# Nanobody swaps against an Acetobacteraceae DUF1971 protein

The target is a DUF1971 domain-containing protein from Acetobacteraceae.

Target sequence, possibly a single domain: MKPYRITSEFNEITLPAGLRQRHATKAGVWAVIRILEGTATLVYVDTGEVRHLTPCEPGLIKPEQTHYLKLSGLVRLKLEFYDSDPVHSL

Starting nanobody, numbered sequentially along the chain: QVQLVESGGGLVQAGGSLRLSCAASGFTFSDSDVGWYRQAPGKQRELVAAIFSGGNTDYGDSVKGRFTISRGNAKNTVYLQMNSLSVEDTAVYYCARFISIDGLVFVDEGLDYWGQGTQVTVSS

Predicted starting complex, target first:
């Protein structure tokens, strides 16, 4: 399974501020947060669940799932967008 | 032209309930992500509730469990049921459409349209 879009890389300076505030994916859209270097914290607003993302531990966002990222230091990351559930391709 | 028209505001006793409505026109409502914000005098605007086109919802921490957002796509209307009201809920309530960019919907910022607001006043 392949994403229909992959972003350019972001770092702790260039990550859009909206991704550090509450946002979601559109209906029918999954996203995967891939850490290339460093770490980031993913917070799911609906459950309060917190995940620590690393190069070996990507973040999965389901359609319409409200979340945000917290950054505490150096990071490089990119986002992948899918039109079907990518869970088996992680 | 995009229009969002709030109604249902008014004066209500603490512990009471009120239902707000927002009539939408000028865009495809069923595909849109919409919600309610409020602003009290001297305070920043805050999210009250969001409802996405696929039906998922999100709530501000101060209203979770007391308020319920819903939508009637056939009527192009979004609703806010407010229960167990307190004085701290006194504010102007705004209906809004969220901005959507590249598969993302921005709930805290990036609103692309607002209604004129409806006043809710909770007395003790």
């Amino acid at each position: 399974m392949k994403p229909y879009r992959i972003t350019s890389e972001f770092n702790e300076i260039t990550l859009p501020a909206g991704l550090r505030q509450r946002h979601a994916t559109k209906a029918g859209v999954w996203a995967v947060i891939r850490i290339l270097e460093g770490t980031a914290t993913l917070v799911y607003v609906d459950t309060g669940e917190v995940r620590h993302l690393t190069p070996c531990e990507p973040g999965l966002i389901k359609p319409e799932q409200t979340h945000y990222l917290k950054l505490s230091g150096l990071v490089r990351l990119k986002l992948e967008f899918y039109d079907s559930d990518p869970v088996h391709s992680l | 032209q995009v229009q969002l028209v709030e109604s249902g505001g008014g004066l209500v006793q603490a512990g009471g309930s009120l239902r707000l409505s927002c009539a939408a026109s000028g865009f495809t409502f069923s595909d849109s992500d919409v919600g309610w914000y409020r602003q009290a005098p001297g305070k920043q605007r805050e999210l009250v509730a969001a409802i996405f086109s696929g039906g998922n919802t999100d709530y501000g921490d101060s209203v979770k469990g007391r308020f319920t957002i819903s939508r009637g796509n056939a009527k192009n209307t979004v609703y806010l049921q407010m229960n167990s009201l307190s004085v701290e809920d006194t504010a102007v309530y705004y209906c809004a459409r969220f901005i959507s960019i590249d598969g993302l919907v921005f709930v805290d910022e990036g609103l692309d349209y607002w209604g004129q607001g409806t006043q809710v006043t909770v007395s003790s």

All structures and binding outcomes here are predictions, with no affinity measurements behind them.

## The CDR3 tip and its CDR2 neighbors

The first variant puts glutamate in place of Ser100, a CDR3 residue that only grazes target Lys26. It is far less likely to bind, by the model, and the starting design remains the running best. No reliable pose emerges, so the contacts cannot explain why an acid fares badly beside a lysine.

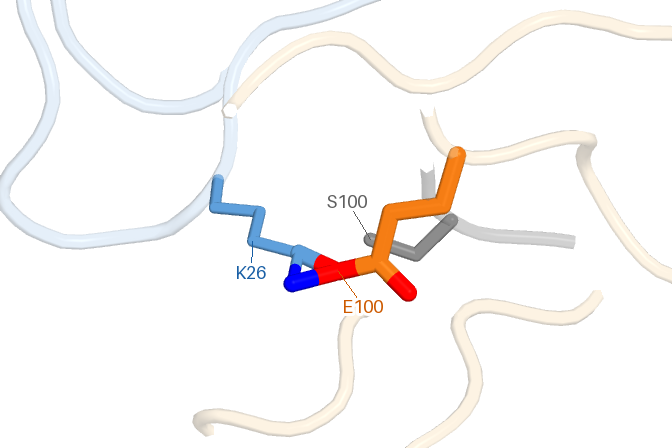
Glutamate (orange) in place of binder Ser100 (gray), with target Lys26 (blue). These views use one predicted model apiece and draw its polar contacts as dashes; the text goes by what most predictions agree on, which may be fewer bonds.

Next come tyrosine in place of Gly55, histidine in place of Leu104 and leucine in place of Phe106. The glycine backbone hydrogen-bonds to target Glu64, the original leucine rests against target Phe81, and the phenylalanine covers target Gly18 and His23. By the score, this variant is far inferior. Its placement is uncertain. A crowded turn or poorer hydrophobic packing could be responsible, but the swaps cannot be separated.

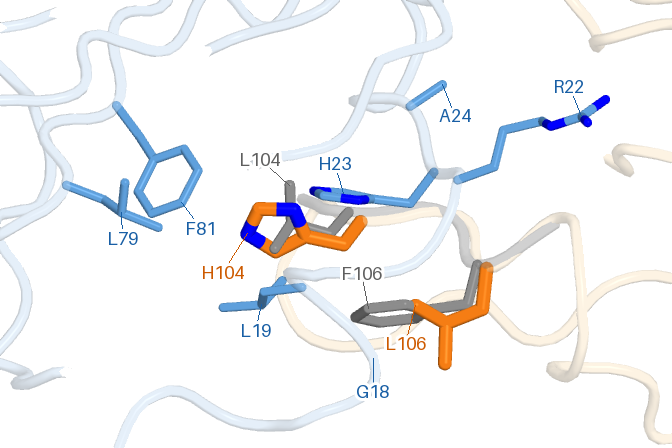
Histidine in place of binder Leu104 and leucine in place of Phe106, near target Gly18, His23 and Phe81.

Glutamate in place of Ser100 returns, now with isoleucine in place of Leu104, altering the residues beside target Lys26 and Phe81. The pair is far less likely to bind than the running best, by the model. There is no dependable pose, and the isoleucine evidently does not offset the glutamate here.

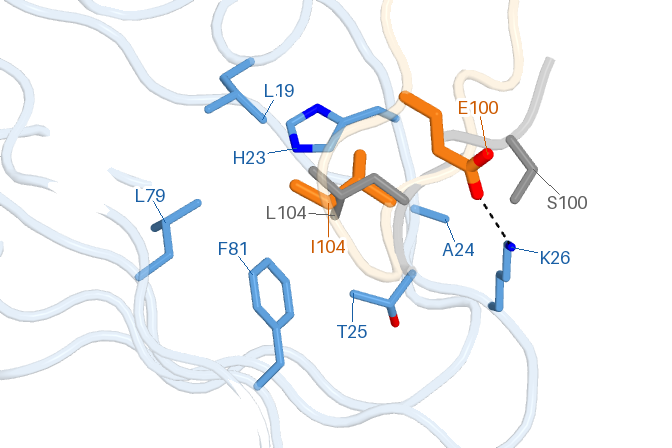
Glutamate in place of binder Ser100 and isoleucine in place of Leu104, with target Leu19, His23, Lys26 and Phe81.

## Around target Glu64, Arg5 and Lys26

Arginine in place of Phe52 changes a CDR2 ring that lies against target Ala24 and Glu64. The result is far inferior by the score. The complex is too uncertain to read, but a flat nonpolar surface may suit this spot better than a flexible cation, even with an acid nearby.

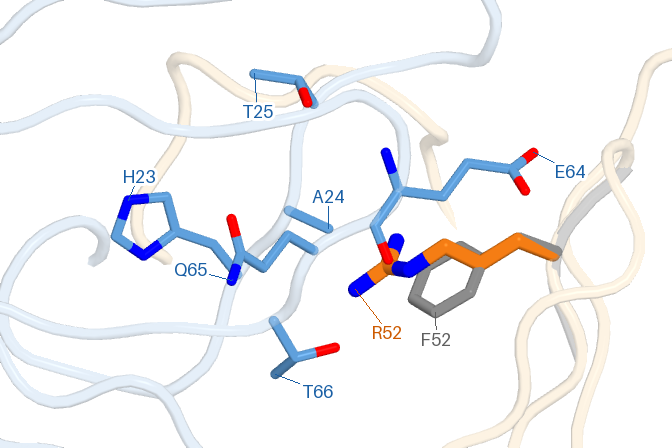
Arginine in place of binder Phe52, laid onto the earlier pose beside target Ala24, Glu64 and Thr66.

Another variant combines glycine in place of Asn56 with isoleucine in place of Leu104. The asparagine leans on target Glu64 and offers it a backbone hydrogen bond, while the leucine meets target Phe81. By the model, binding is about as likely as before, and neither swap is carried forward. Glycine keeps the hydrogen bond but loses the packing. Isoleucine reaches target Leu19, His23 and Phe81, as binder Phe106 leaves His23. Gains and losses may cancel.

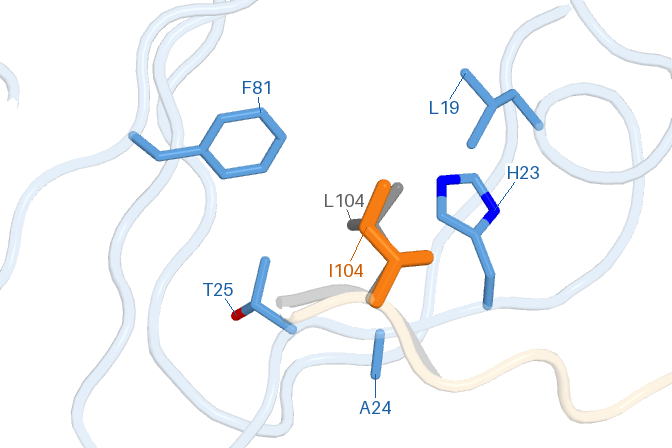
Isoleucine in place of binder Leu104, among target Leu19, His23 and Phe81.

Arginine in place of Ser53, tyrosine in place of Asp58 and glutamine in place of Asp102 arrive together. The serine backbone bonds to target Glu64, binder Asp58 touches target Thr66, and binder Asp102 meets target Arg5 through packing and a backbone hydrogen bond. This combination is far inferior by the score. No trustworthy pose results. Removing two acids and adding a base plausibly disfavors a surface bearing arginine and lysine.

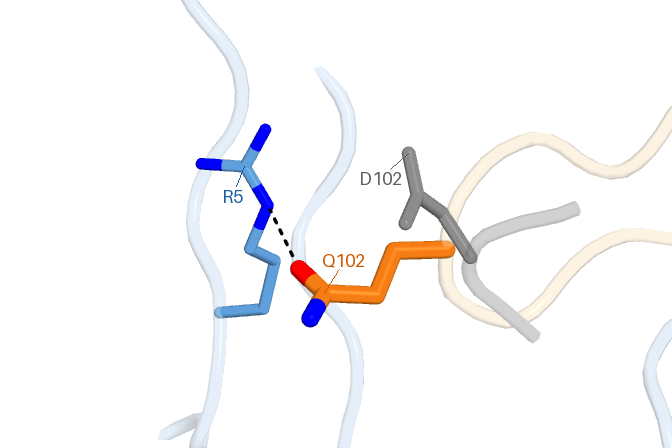
Glutamine in place of binder Asp102, beside target Arg5.

The next variant has arginine in place of Tyr59, proline in place of Asp102 and isoleucine in place of Val105. The tyrosine brushes target Arg22, the aspartate engages target Arg5, and the valine pairs backbones with target Ala24 while touching Lys26. Binding becomes far less likely, by the model. The pose is unresolved. Proline, which restricts the backbone and lacks an amide hydrogen, is one suspect, and repulsion between arginines is another.

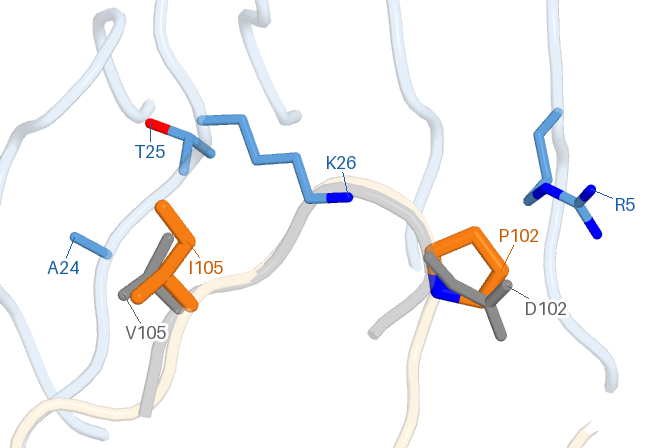
Proline in place of binder Asp102 and isoleucine in place of Val105, with target Arg5, Ala24 and Lys26.

Now take arginine in place of Gly55, glycine in place of Ser100 and alanine in place of Gly103. Binder Gly55 bonds to target Glu64, the serine skims target Lys26, and binder Gly103 pairs backbones with that lysine. By the score, the variant is far inferior. The pose shifts: the new arginine and glycine have no lasting contacts, and the alanine scarcely reaches the lysine. Binder Asp31 and Asp33 also lose their hydrogen bond and salt bridge to it. Adding and removing glycines may have reshaped the loops.

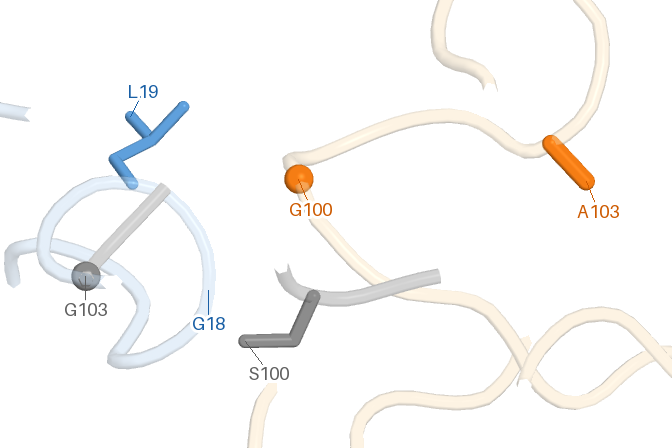
Glycine in place of binder Ser100 and alanine in place of Gly103, with the old binder laid onto the new pose near target Gly18 and Leu19.

Phenylalanine in place of Leu104 and tyrosine in place of Val105 enlarge the side chains facing target Phe81 and Lys26. This design is far less likely to bind, by the model. It has no convincing pose, perhaps because the rings hinder the close approach needed for backbone pairing.

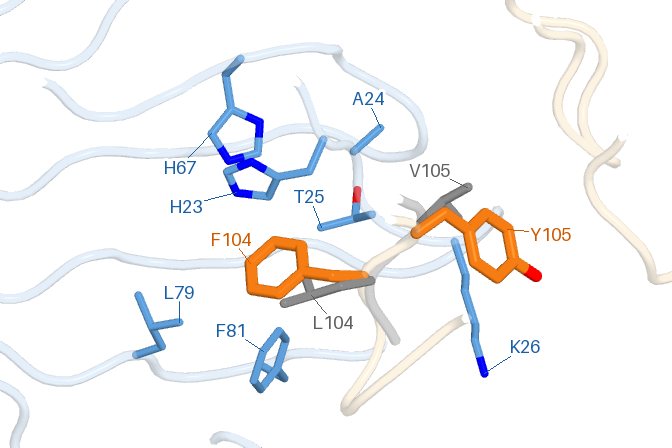
Phenylalanine in place of binder Leu104 and tyrosine in place of Val105, near target Ala24, Lys26 and Phe81.

Aspartate in place of Ser53 alters a residue whose backbone bonds to target Glu64. On its own, the swap is far inferior by the score. No new contacts can be trusted, though repulsion from that glutamate is plausible. The variant with arginine here also fared badly, so a small, neutral residue may fit best.

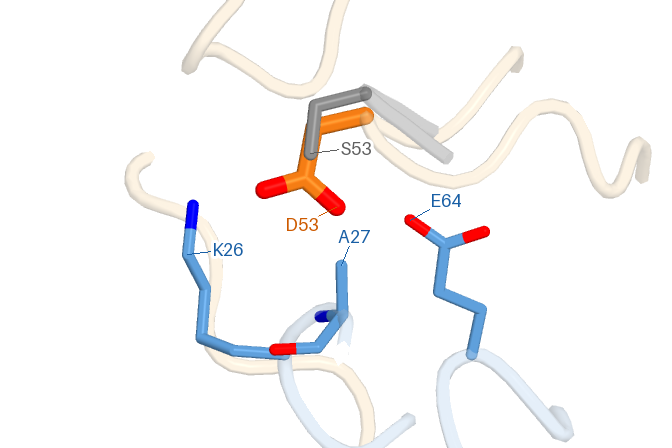
Aspartate in place of binder Ser53, laid onto the earlier pose near target Lys26, Ala27 and Glu64.

## CDR3 along target Gln21 to Lys26

Glutamate in place of Ser100 now accompanies leucine in place of Val107 and glycine in place of Asp108. The serine lightly contacts target Lys26. Both the valine and the aspartate lie against target Arg22 and pair with its backbone, and the aspartate also forms a salt bridge with it and touches target Gln21. The variant is more likely to bind, by the model, and all three swaps enter the running best.

Binder Glu100 lies along target Lys26 and forms a salt bridge with it. Leucine preserves the valine's contacts, while glycine keeps only the backbone pairing. Target Arg22 gains a hydrogen bond with the backbone of binder Tyr59 and a salt bridge with framework Asp61, so removing the aspartate may free it for new partners. Since glutamate alone was harmful, its effect appears to depend on the accompanying swaps.

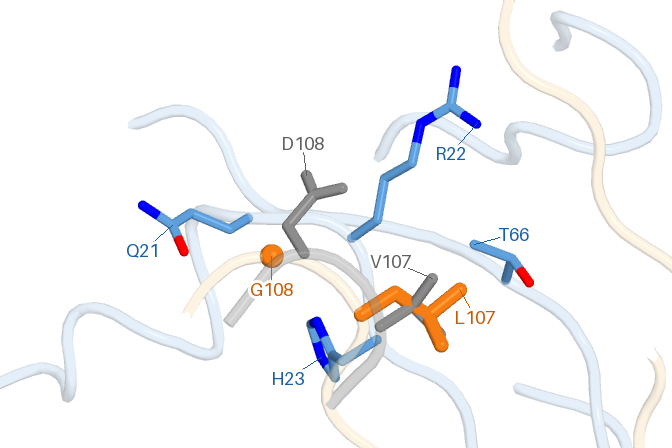
Leucine in place of binder Val107 and glycine in place of Asp108, with target Gln21, Arg22 and His23.

## CDR2 and CDR1 beside target Ala24 and Lys26

With proline in place of Phe52, the ring against target Ala24 and Glu64 is exchanged again. The design is far inferior to the running best by the score, and it yields no credible pose. Both replacements tried here remove the aromatic face, which suggests that this packing matters.

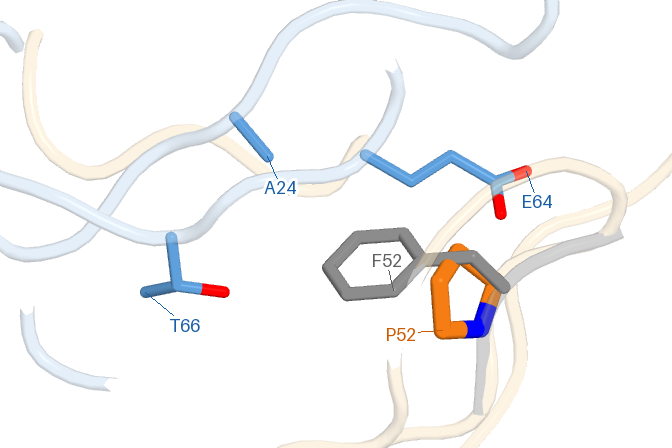
Proline in place of binder Phe52, laid onto the earlier pose with target Ala24, Glu64 and Thr66.

Tryptophan in place of Asp31 changes a CDR1 residue whose backbone bonds to target Lys26. By the model, it is less likely to bind. The bond survives, so the contacts do not explain the drop, although a large exposed ring might be unfavorable.

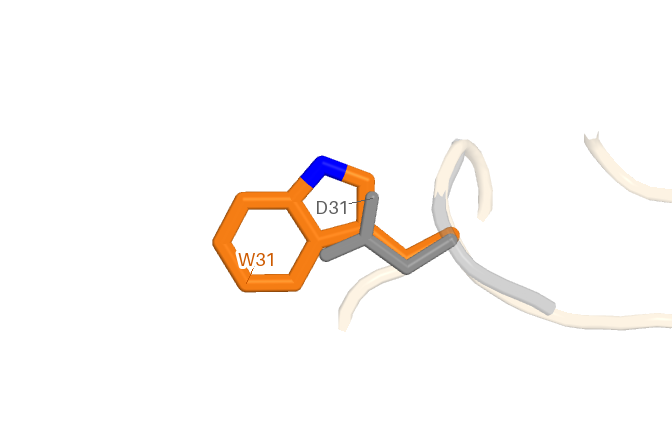
Tryptophan in place of binder Asp31, with no target residue close enough to draw.

## The patch around target Phe81

Isoleucine in place of Leu104 is now tried alone, where the leucine touches target Thr25 and Phe81. This variant is superior by the score and becomes the running best. Isoleucine keeps target Phe81 and trades Thr25 for Leu19 and His23. Meanwhile, binder Glu100 loses its salt bridge and binder Phe106 loses target His23. Branching nearer the backbone may fit this patch better, a benefit that other swaps or the different background could have masked earlier.

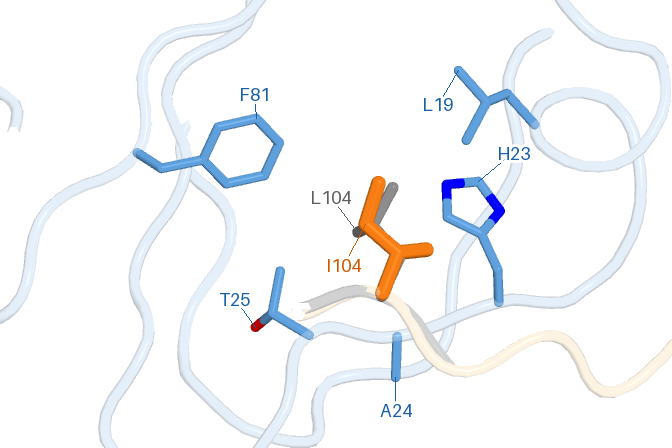
Isoleucine in place of binder Leu104, with target Leu19, His23, Thr25 and Phe81.

## CDR1 and the base of CDR3

Threonine in place of Asp31 revisits the backbone contact with target Lys26. The variant is about level by the score, so the running best keeps aspartate. The hydrogen bond persists, suggesting that the charge is dispensable and that tryptophan's drawback was its bulk or hydrophobicity.

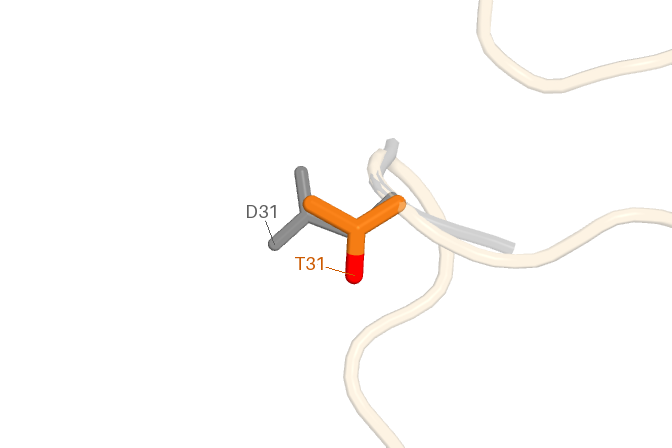
Threonine in place of binder Asp31, with no target residue within drawing distance.

Leucine in place of Phe98 and alanine in place of Leu111 shrink two CDR3 residues that have no sustained contact with the target. Binding is more likely, by the model, and both swaps are kept. Neither new residue engages the target steadily, but binder Glu109 now rests against target Gly18 and hydrogen-bonds to its backbone. The effect is probably indirect, with one or both swaps letting the loop settle differently.

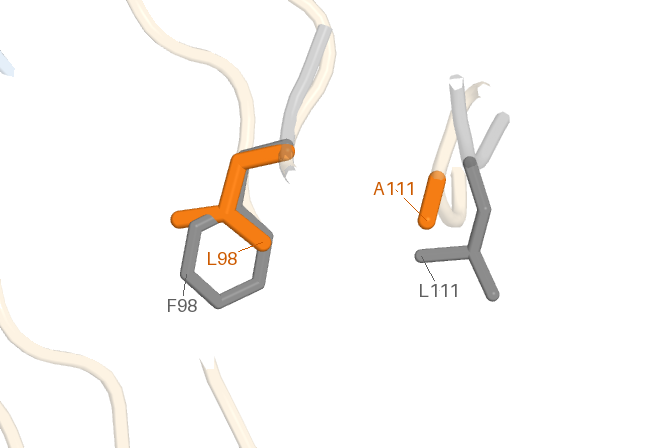
Leucine in place of binder Phe98 and alanine in place of Leu111, with no target residue near enough to show.

## The whole interface

The best design overall carries Leu98, Glu100, Ile104, Leu107, Gly108 and Ala111. By the model, it is far more likely to bind than the start, and its interface is predicted with confidence.

Final nanobody: QVQLVESGGGLVQAGGSLRLSCAASGFTFSDSDVGWYRQAPGKQRELVAAIFSGGNTDYGDSVKGRFTISRGNAKNTVYLQMNSLSVEDTAVYYCARLIEIDGIVFLGEGADYWGQGTQVTVSS

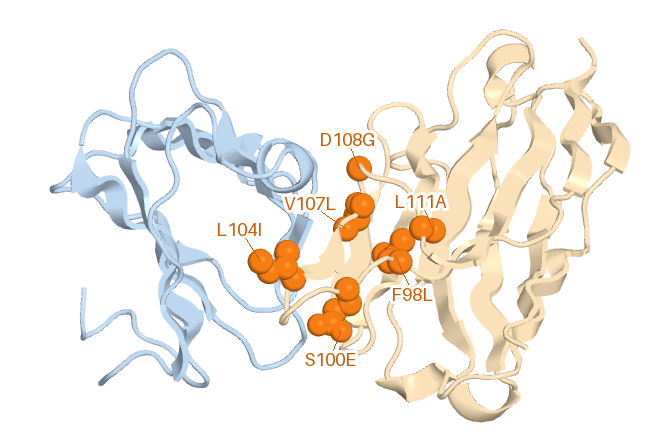
The final complex, with the target pale blue, the binder pale orange and side chains that differ from the start as orange spheres.

The predictions favor a CDR3 that pairs backbones with the target: binder Gly103 with Lys26, Val105 with Ala24, and Leu107 and Gly108 with Arg22. Hydrophobic packing accompanies this, with binder Ile104 against target Leu19, His23 and Phe81, and binder Phe106 over target Gly18 and Leu19. Smaller side chains at binder positions 98 and 111 are favored as a pair.

In CDR2, the preference is for aromatic Phe52 and a turn of small residues presenting its backbone to target Glu64. Acids meet the target's basic residues, with binder Asp33 at Lys26, Asp102 at Arg5, and Asp58 and Asp61 at Arg22. Charge matching alone is a poor guide, since binder Asp108 is dispensable and Glu100 is accepted only alongside the swaps at 107 and 108.

The predictions argue against losing the ring at binder position 52, or placing aspartate at 53 or tryptophan at 31. Less certainly, because these swaps came in groups, they also disfavor large residues at 55, proline at 102 and aromatic rings at 104 and 105.